Engineer: The target is a histidine kinase from Pseudomonas oryzihabitans, possibly just one domain of it.

Target sequence: MTDFEQRGDALTGAACPNNQFAMLDLMDDFKRVQADLARRMQARDEAMVQLFKALDTSLPMLQALAQIVDRRVTDPSLKRAAELMTTELAQLESWLAHCMQVCVSGPGGE

Starting minibinder: MSEVDKILKKMLEISIKAKDVVDEIYDALKEALKNGDSEDKEVIKEIVDALGDQREASSDLIKKVKKVLKL

Modelled complex:
């Protein structure tokens, strides 16, 4: 009963040995490409999580260190460097927030 | 380049720029320590030590991510 859905393929005699082996070789190659793609995508997801966690931790810490320099260090040139550092870090935090918004909106998050 | 690769590359660029900012202040603070007459010396030394550890960790992570992206 369910067997009648195999639509007469045995009657066609369609499989030349070369065509059958070429199809199996192509399917094996495709499976290898799919597995490699999956491994690369997983490595990329892991790298993104690691970078985000590292930046999310380190940028506020660096801001805090710049504030310590600004408050505790009396050398005017070091204070000016700390102010520039604070400005640059704020820009980087803004870019990081933008990257995270794109991640959440597009791929559905982590 | 896929969308994930584009975002990861942007985050890597942010990390590299953050390291460049840290390296610049680290070098200025180390120079101030070597000059030897700052009353800020103890605070600067503590900051330099903290930044040294962070710079190494940041460099290691950047290298790992470049390898994932084959850069």
């Amino acid at each position: 009963m369910t067997d009648f859905e195999q639509r007469g393929d045995a009657l066609t005699g369609a499989a030349c040995p070369n065509n059958q082996f070429a199809m199996l070789d192509l399917m094996d190659d495709f499976k290898r490409v799919q597995a490699d793609l999956a491994r690369r995508m997983q490595a990329r997801d892991e790298a993104m999580v690691q970078l985000f966690k590292a930046l999310d931790t380190s940028l506020p810490m660096l801001q805090a260190l710049a504030q310590i320099v600004d408050r505790r260090v009396t050398d005017p040139s070091l204070k000016r460097a700390a102010e520039l550092m604070t400005t640059e870090l704020a820009q980087l935090e803004s870019w990081l927030a933008h990257c995270m918004q794109v991640c959440v909106s597009g791929p559905g998050g982590e | 380049m896929s969308e994930v690769d584009k975002i990861l590359k942007k985050m890597l660029e942010i990390s590299i720029k953050a390291k460049d900012v840290v390296d610049e202040i680290y070098d200025a603070l180390k120079e101030a320590l070597k000059n030897g007459d700052s009353e800020d010396k103890e605070v600067i030394k503590e900051i330099v030590d903290a930044l040294g550890d962070q710079r190494e960790a940041s460099s290691d992570l950047i290298k790992k991510v470049k390898k994932v992206l084959k850069l």

Analyst: All structures and binding effects here are computed predictions, not measurements.

Engineer: The first round is I14V, in the binder's first helix. Ile14 rests against the target's Leu55, Leu92, Trp95 and Leu96. What happens?

Analyst: The mutation is predicted to impair binding, so the starting sequence remains the working design. No reliable pose emerges, which leaves the new contacts unknown. Valine is one carbon shorter and may underfill this hydrophobic patch.

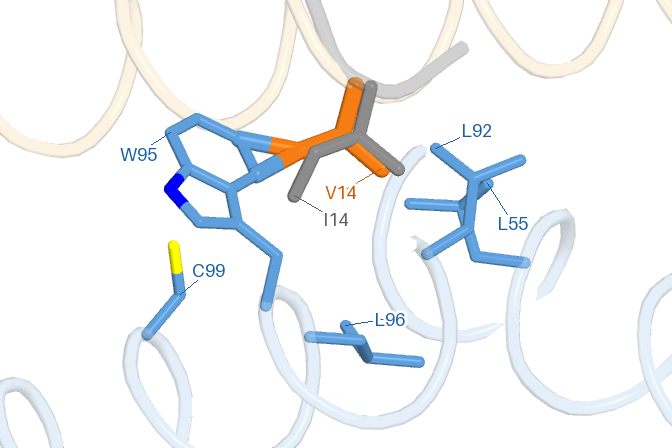
I14V beside target Leu55, Leu92, Trp95 and Leu96, with the old side chain gray, the new one orange and target residues blue. Dashes in these pictures mark polar contacts in a single prediction; the discussion ignores those that don't recur across predictions.

Engineer: What about M11L, a turn earlier? Met11 lies against the target's Met48, Leu51, Phe52 and Cys99.

Analyst: It is predicted to boost binding greatly, and it joins the working design. Leu11 keeps Met48, Leu51 and Cys99, though not Phe52, and the binder's Lys10 now reaches Cys99. Leucine probably fills this nonpolar site with less flexibility to give up than methionine.

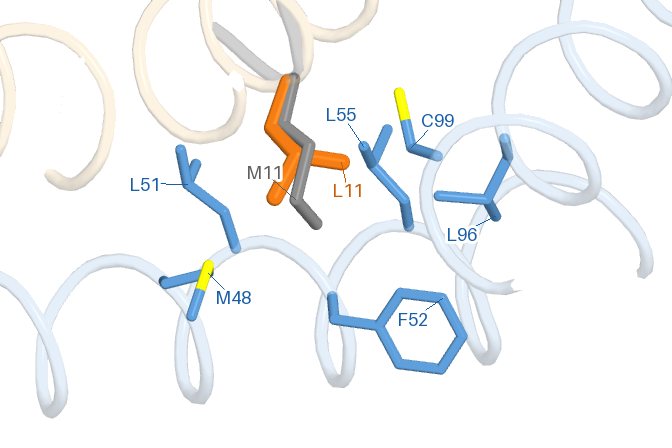
M11L among target Met48, Leu51, Phe52 and Cys99.

Engineer: In the binder's second helix, Val68 touches the target's Arg44 and Ala47. How does V68F fare?

Analyst: The complex is predicted to be strongly destabilized. Phe68 meets Ala43 and Arg44 but leaves Ala47, and the binder's Lys64 loses its hydrogen bond to target Gln50. The ring may be too bulky to let the helices lie close.

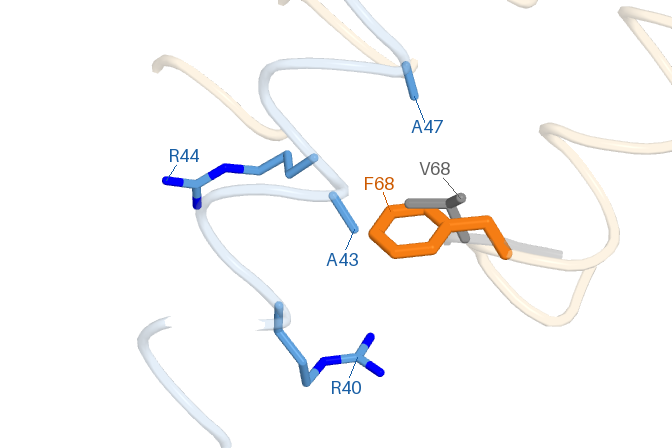
V68F near target Arg40, Ala43, Arg44 and Ala47.

Engineer: The binder's Asp5 forms a salt bridge with the target's Arg44. What does D5E do?

Analyst: It is predicted to diminish binding, so Asp5 stays. Glu5 only grazes Arg44, and the salt bridge is gone. The charge is unchanged, but the extra methylene seems to put the carboxylate out of position.

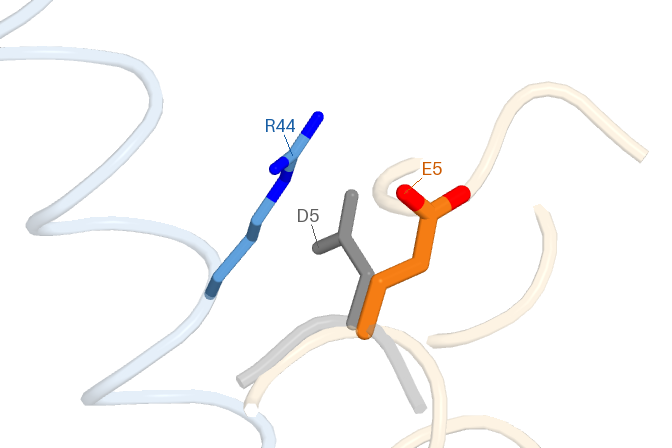
D5E beside target Arg44.

Engineer: Next is L11I, where the binder's leucine contacts target Met48, Leu51 and Cys99.

Analyst: That is predicted to be very damaging. Ile11 touches Leu51 and Phe52, giving up Met48 and Cys99. Isoleucine branches right next to the backbone, unlike leucine or methionine, and that shape likely keeps it from spanning the site.

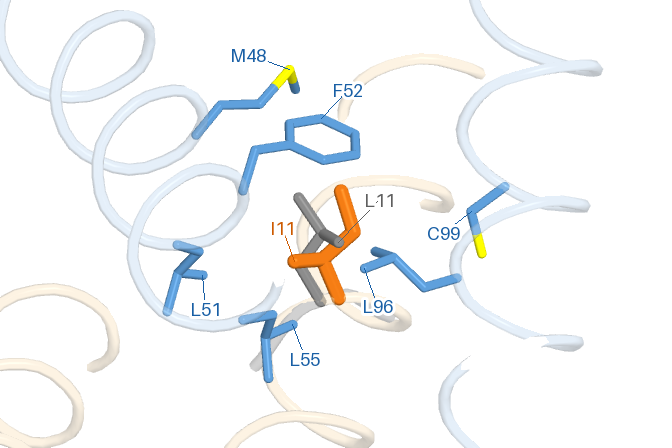
L11I among target Met48, Leu51, Phe52 and Cys99.

Engineer: And L61K? Leu61, on the binder's second helix, sits against the target's Gln50 and Leu51.

Analyst: Binding is predicted to be severely impaired, and the pose is too uncertain to read contacts from. Plausibly, lysine replaces a good hydrophobic partner for Leu51 with a charge that is costly to shield from water.

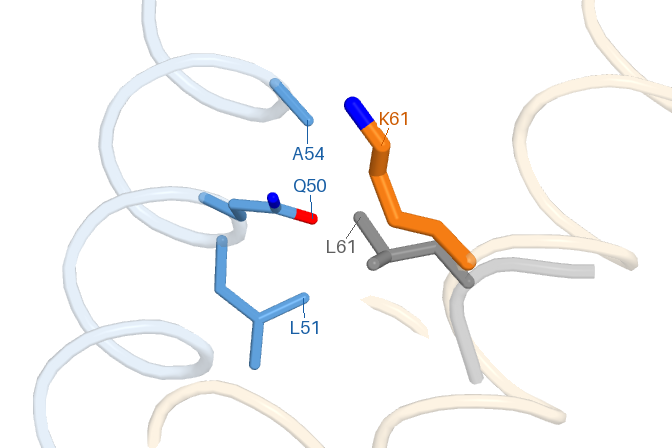
L61K near target Gln50, Leu51 and Ala54.

Engineer: The binder's Val65 also touches target Leu51. What comes of V65W?

Analyst: It is predicted to destabilize the complex. Trp65 spreads over Glu46, Ala47, Gln50 and Leu51 and hydrogen-bonds to Gln50. The binder's Leu69 gains target Arg44 and Ala47, and its Lys10 gains Trp95. However, the binder's Leu61 loses Gln50 and its Val68 loses Arg44, so the ring may earn its contacts by disturbing its neighbors.

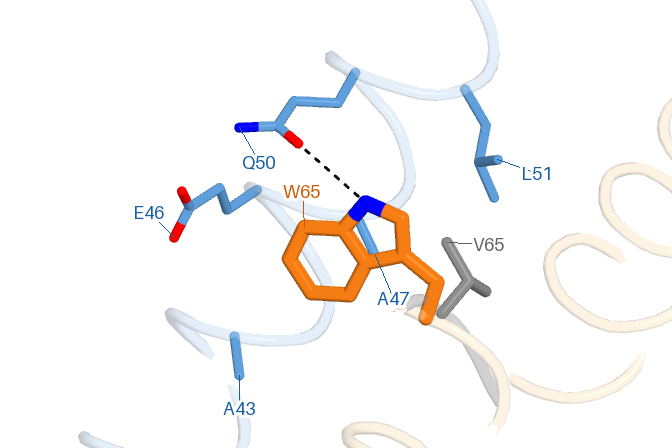
V65W near target Glu46, Ala47, Gln50 and Leu51.

Engineer: How about V65I, at that same valine against target Leu51?

Analyst: This one is predicted to diminish binding sharply, so Val65 stays. Ile65 holds Leu51 and adds Ala47, but on the binder's other helix, Leu11 loses target Met48 and Val21 loses Leu89. Both larger residues may shift how the binder sits, though size alone cannot explain why isoleucine fares worse than tryptophan.

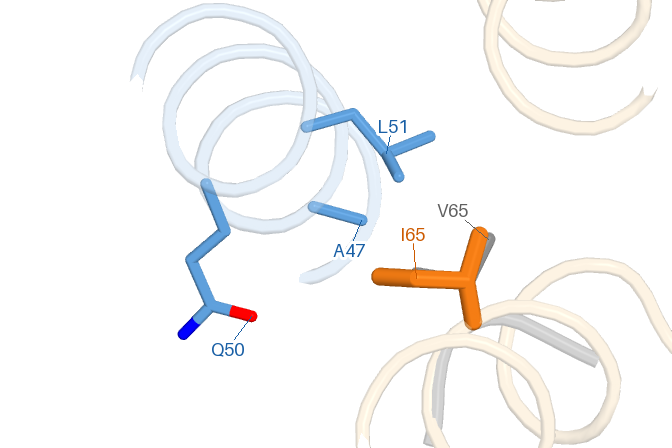
V65I near target Ala47, Gln50 and Leu51.

Engineer: The binder's Leu12 only brushes the target's Leu51. What is the result of L12I?

Analyst: The mutation is predicted to be damaging. Ile12 is just as peripheral, while the binder's Val65 gains target Ala47 and its Lys64 loses the bond to Gln50. These contacts don't clearly account for the result. Isoleucine's lower preference for helices could contribute.

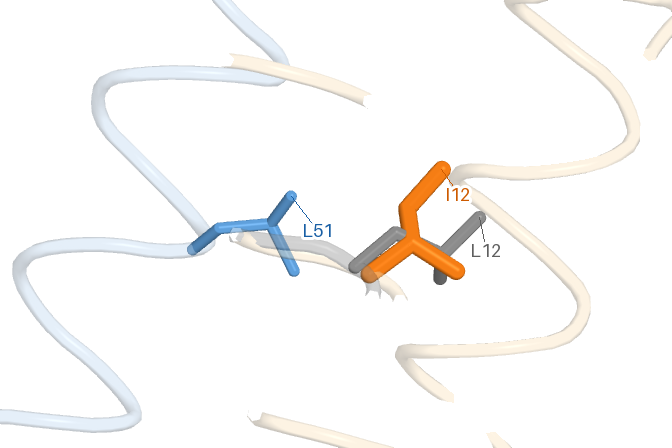
L12I beside target Leu51.

Engineer: Now K64N, at the binder lysine that hydrogen-bonds to target Gln50.

Analyst: It is predicted to be tolerated, with essentially no change, and the working design keeps Lys64. Asn64 makes no lasting contact with the target. The bond therefore seems to contribute little, perhaps because water can substitute, and its loss probably doesn't explain the V68F or L12I outcomes.

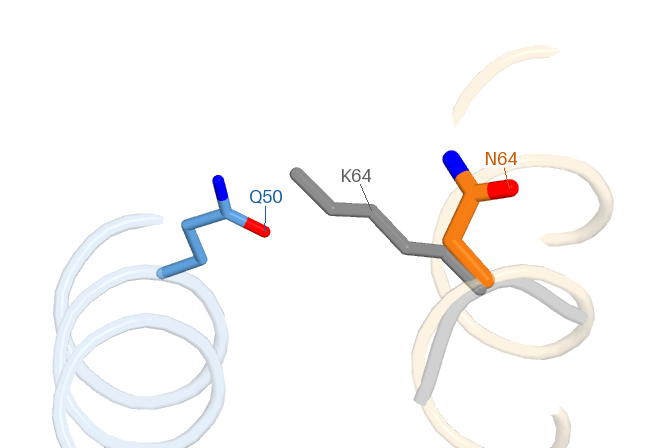
K64N beside target Gln50.

Engineer: What does I14L give? In the working design, Ile14 contacts the target's Leu55, Leu92 and Trp95.

Analyst: It is predicted to destabilize the complex severely. Leu14 retains only Trp95. The binder's Lys17 loses Trp95, although its Lys10 gains that residue and its Val65 gains Ala47. With valine also unfavorable, this site appears to need both isoleucine's length and its branching near the backbone.

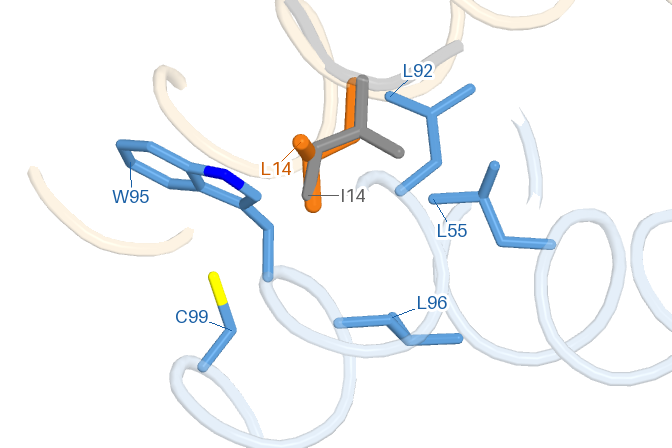
I14L among target Leu55, Leu92, Trp95 and Leu96.

Engineer: The binder's Asp40 lies against Val73 and Thr74 in a target loop, hydrogen-bonding to Thr74, including its backbone. What about D40Y?

Analyst: The change is predicted to be highly damaging. Tyr40 leans on Arg72 instead, and the hydrogen bonds vanish. The binder's Ile25 also loses target Ala81, and its Val43 loses Arg72. A short carboxylate probably anchors this loop in a way a large ring cannot.

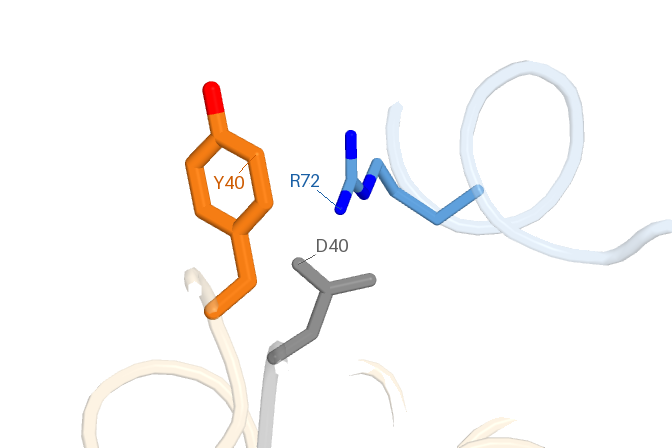
D40Y near target Arg72, with the old binder superimposed on the new pose.

Engineer: And A28Y? Ala28, in the binder's first helix, hardly reaches the target's Leu78.

Analyst: Binding is predicted to diminish. Tyr28 hydrogen-bonds to Ser77 and rests on Leu78 and Ala81, but the binder's Ile25 loses Ala81. The tyrosine may be displacing existing packing that is worth more than what it adds.

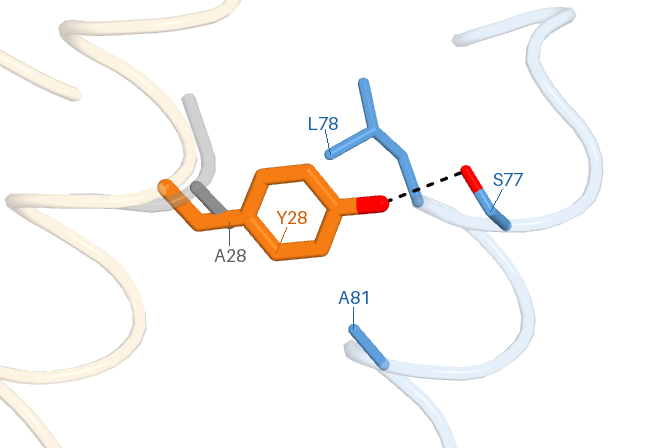
A28Y near target Ser77, Leu78 and Ala81.

Engineer: Next comes I47V, in the binder's second helix, where Ile47 touches the target's Val69.

Analyst: It is predicted to be advantageous, and the working design now carries M11L+I47V. Val47 contacts Leu65 as well as Val69. The binder's Ile25 gains target Ala82, and its Gln54 gains Leu62. Removing a carbon seems to let both binder helices settle closer to the target.

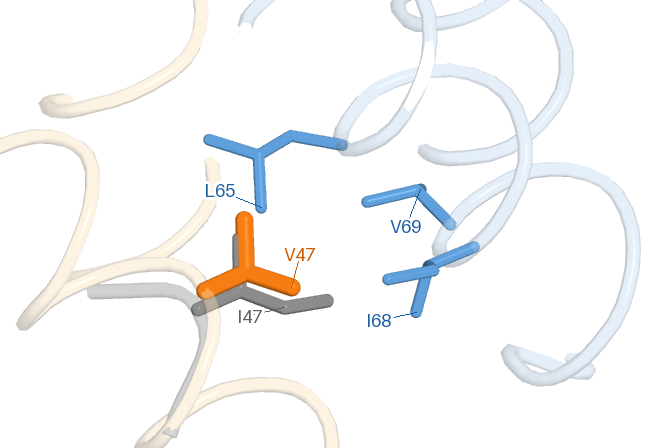
I47V near target Leu65, Ile68 and Val69.

Engineer: What does I14L do on this background? Ile14 still meets the target's Leu55, Leu92 and Trp95.

Analyst: It is again predicted to impair binding, though less steeply. Leu14 keeps only Trp95, and the binder's Lys17 loses that tryptophan as before. The repeat suggests a local shape mismatch that Val47 doesn't remedy.

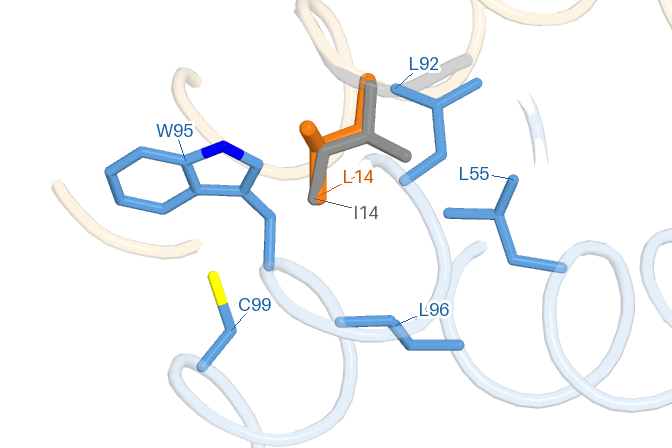
I14L in the Val47 design, among target Leu55, Leu92, Trp95 and Leu96.

Engineer: Near the binder's N-terminus, Glu3 skims Pro107 in a target loop. How does E3N turn out?

Analyst: It is predicted to be tolerated, leaving binding about the same, and Glu3 stays. Asn3 has equally little to do with Pro107. The position likely lies too far out for its charge to matter much.

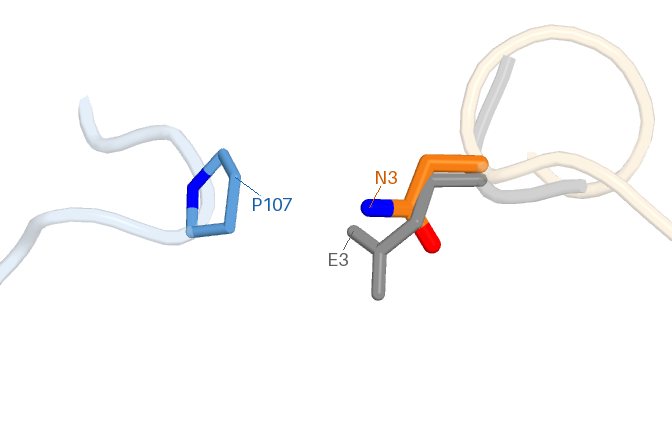
E3N beside target Pro107.

Engineer: And V47Y, where the binder's valine rests on target Leu65 and Val69?

Analyst: The complex is predicted to be greatly destabilized. Tyr47 touches Leu65 and Ile68 but leaves Val69. The binder's Ile25 loses target Ala81 and Ala82, and its Leu29 loses Leu78. Valine ahead of isoleucine, with tyrosine far behind, suggests a tight spot where bulk props the binder away.

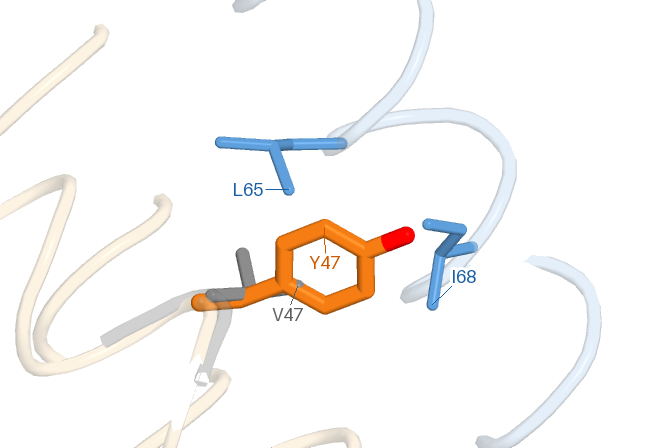
V47Y near target Leu65 and Ile68, with the old binder superimposed on the new pose.

Engineer: A turn earlier, the binder's Ile44 contacts the target's Val73. What happens with I44M?

Analyst: It is predicted to diminish binding and isn't kept. Met44 meets Arg72 instead. The binder's Asp40 loses Val73 and a hydrogen bond to Thr74, and its Ile25 loses Ala82. Compact isoleucine may help hold Asp40 against the loop better than flexible methionine does.

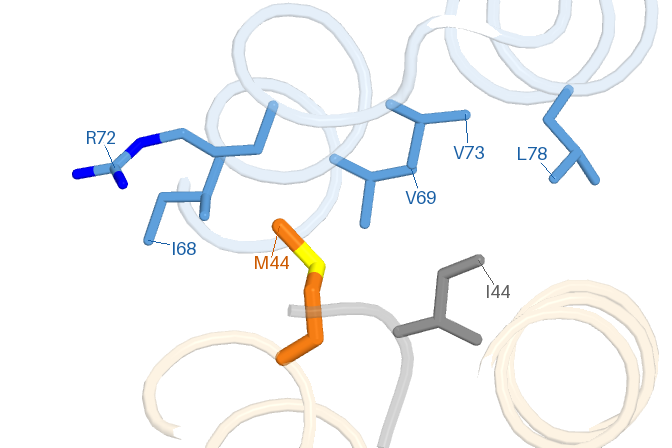
I44M near target Val69, Arg72 and Val73.

Engineer: Which design comes out best overall?

Analyst: The one with M11L+I47V, which is predicted to bind far better than the start, with a confidently modelled interface.

Final sequence: MSEVDKILKKLLEISIKAKDVVDEIYDALKEALKNGDSEDKEVIKEVVDALGDQREASSDLIKKVKKVLKL

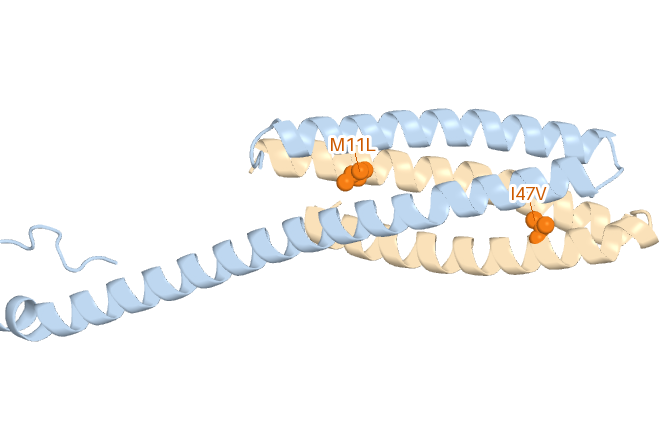
The final complex, with the target pale blue, the binder pale orange and the side chains changed by M11L+I47V as orange spheres.

Engineer: So what does this target want from a binder?

Analyst: The predictions favor closely fitted aliphatic side chains along both binder helices. In the first, position 11 suits leucine, facing the target's Met48, Leu51, Phe52 and Cys99. Position 14 suits isoleucine, facing Leu55, Leu92 and Trp95. The binder's Ile7, Leu8, Val21, Ile25 and Leu29 extend this hydrophobic stripe, though they go untested.

In the second helix, the predictions favor isoleucine at 44 against target Val73, valine at 47 against Leu65 and Val69, leucine at 61 and valine at 65 against Leu51, and valine at 68 against Arg44 and Ala47. Short acidic residues appear to secure the ends, with the binder's Asp5 pairing with target Arg44 and its Asp40 bonding to Thr74. Binder positions 3 and 64 look more forgiving.

The predictions argue against aromatic rings at binder positions 28, 40, 47, 65 and 68, lysine at 61 and a longer acid at 5. They also warn against treating leucine, isoleucine and valine as interchangeable, or accepting new contacts that cost the packing nearby.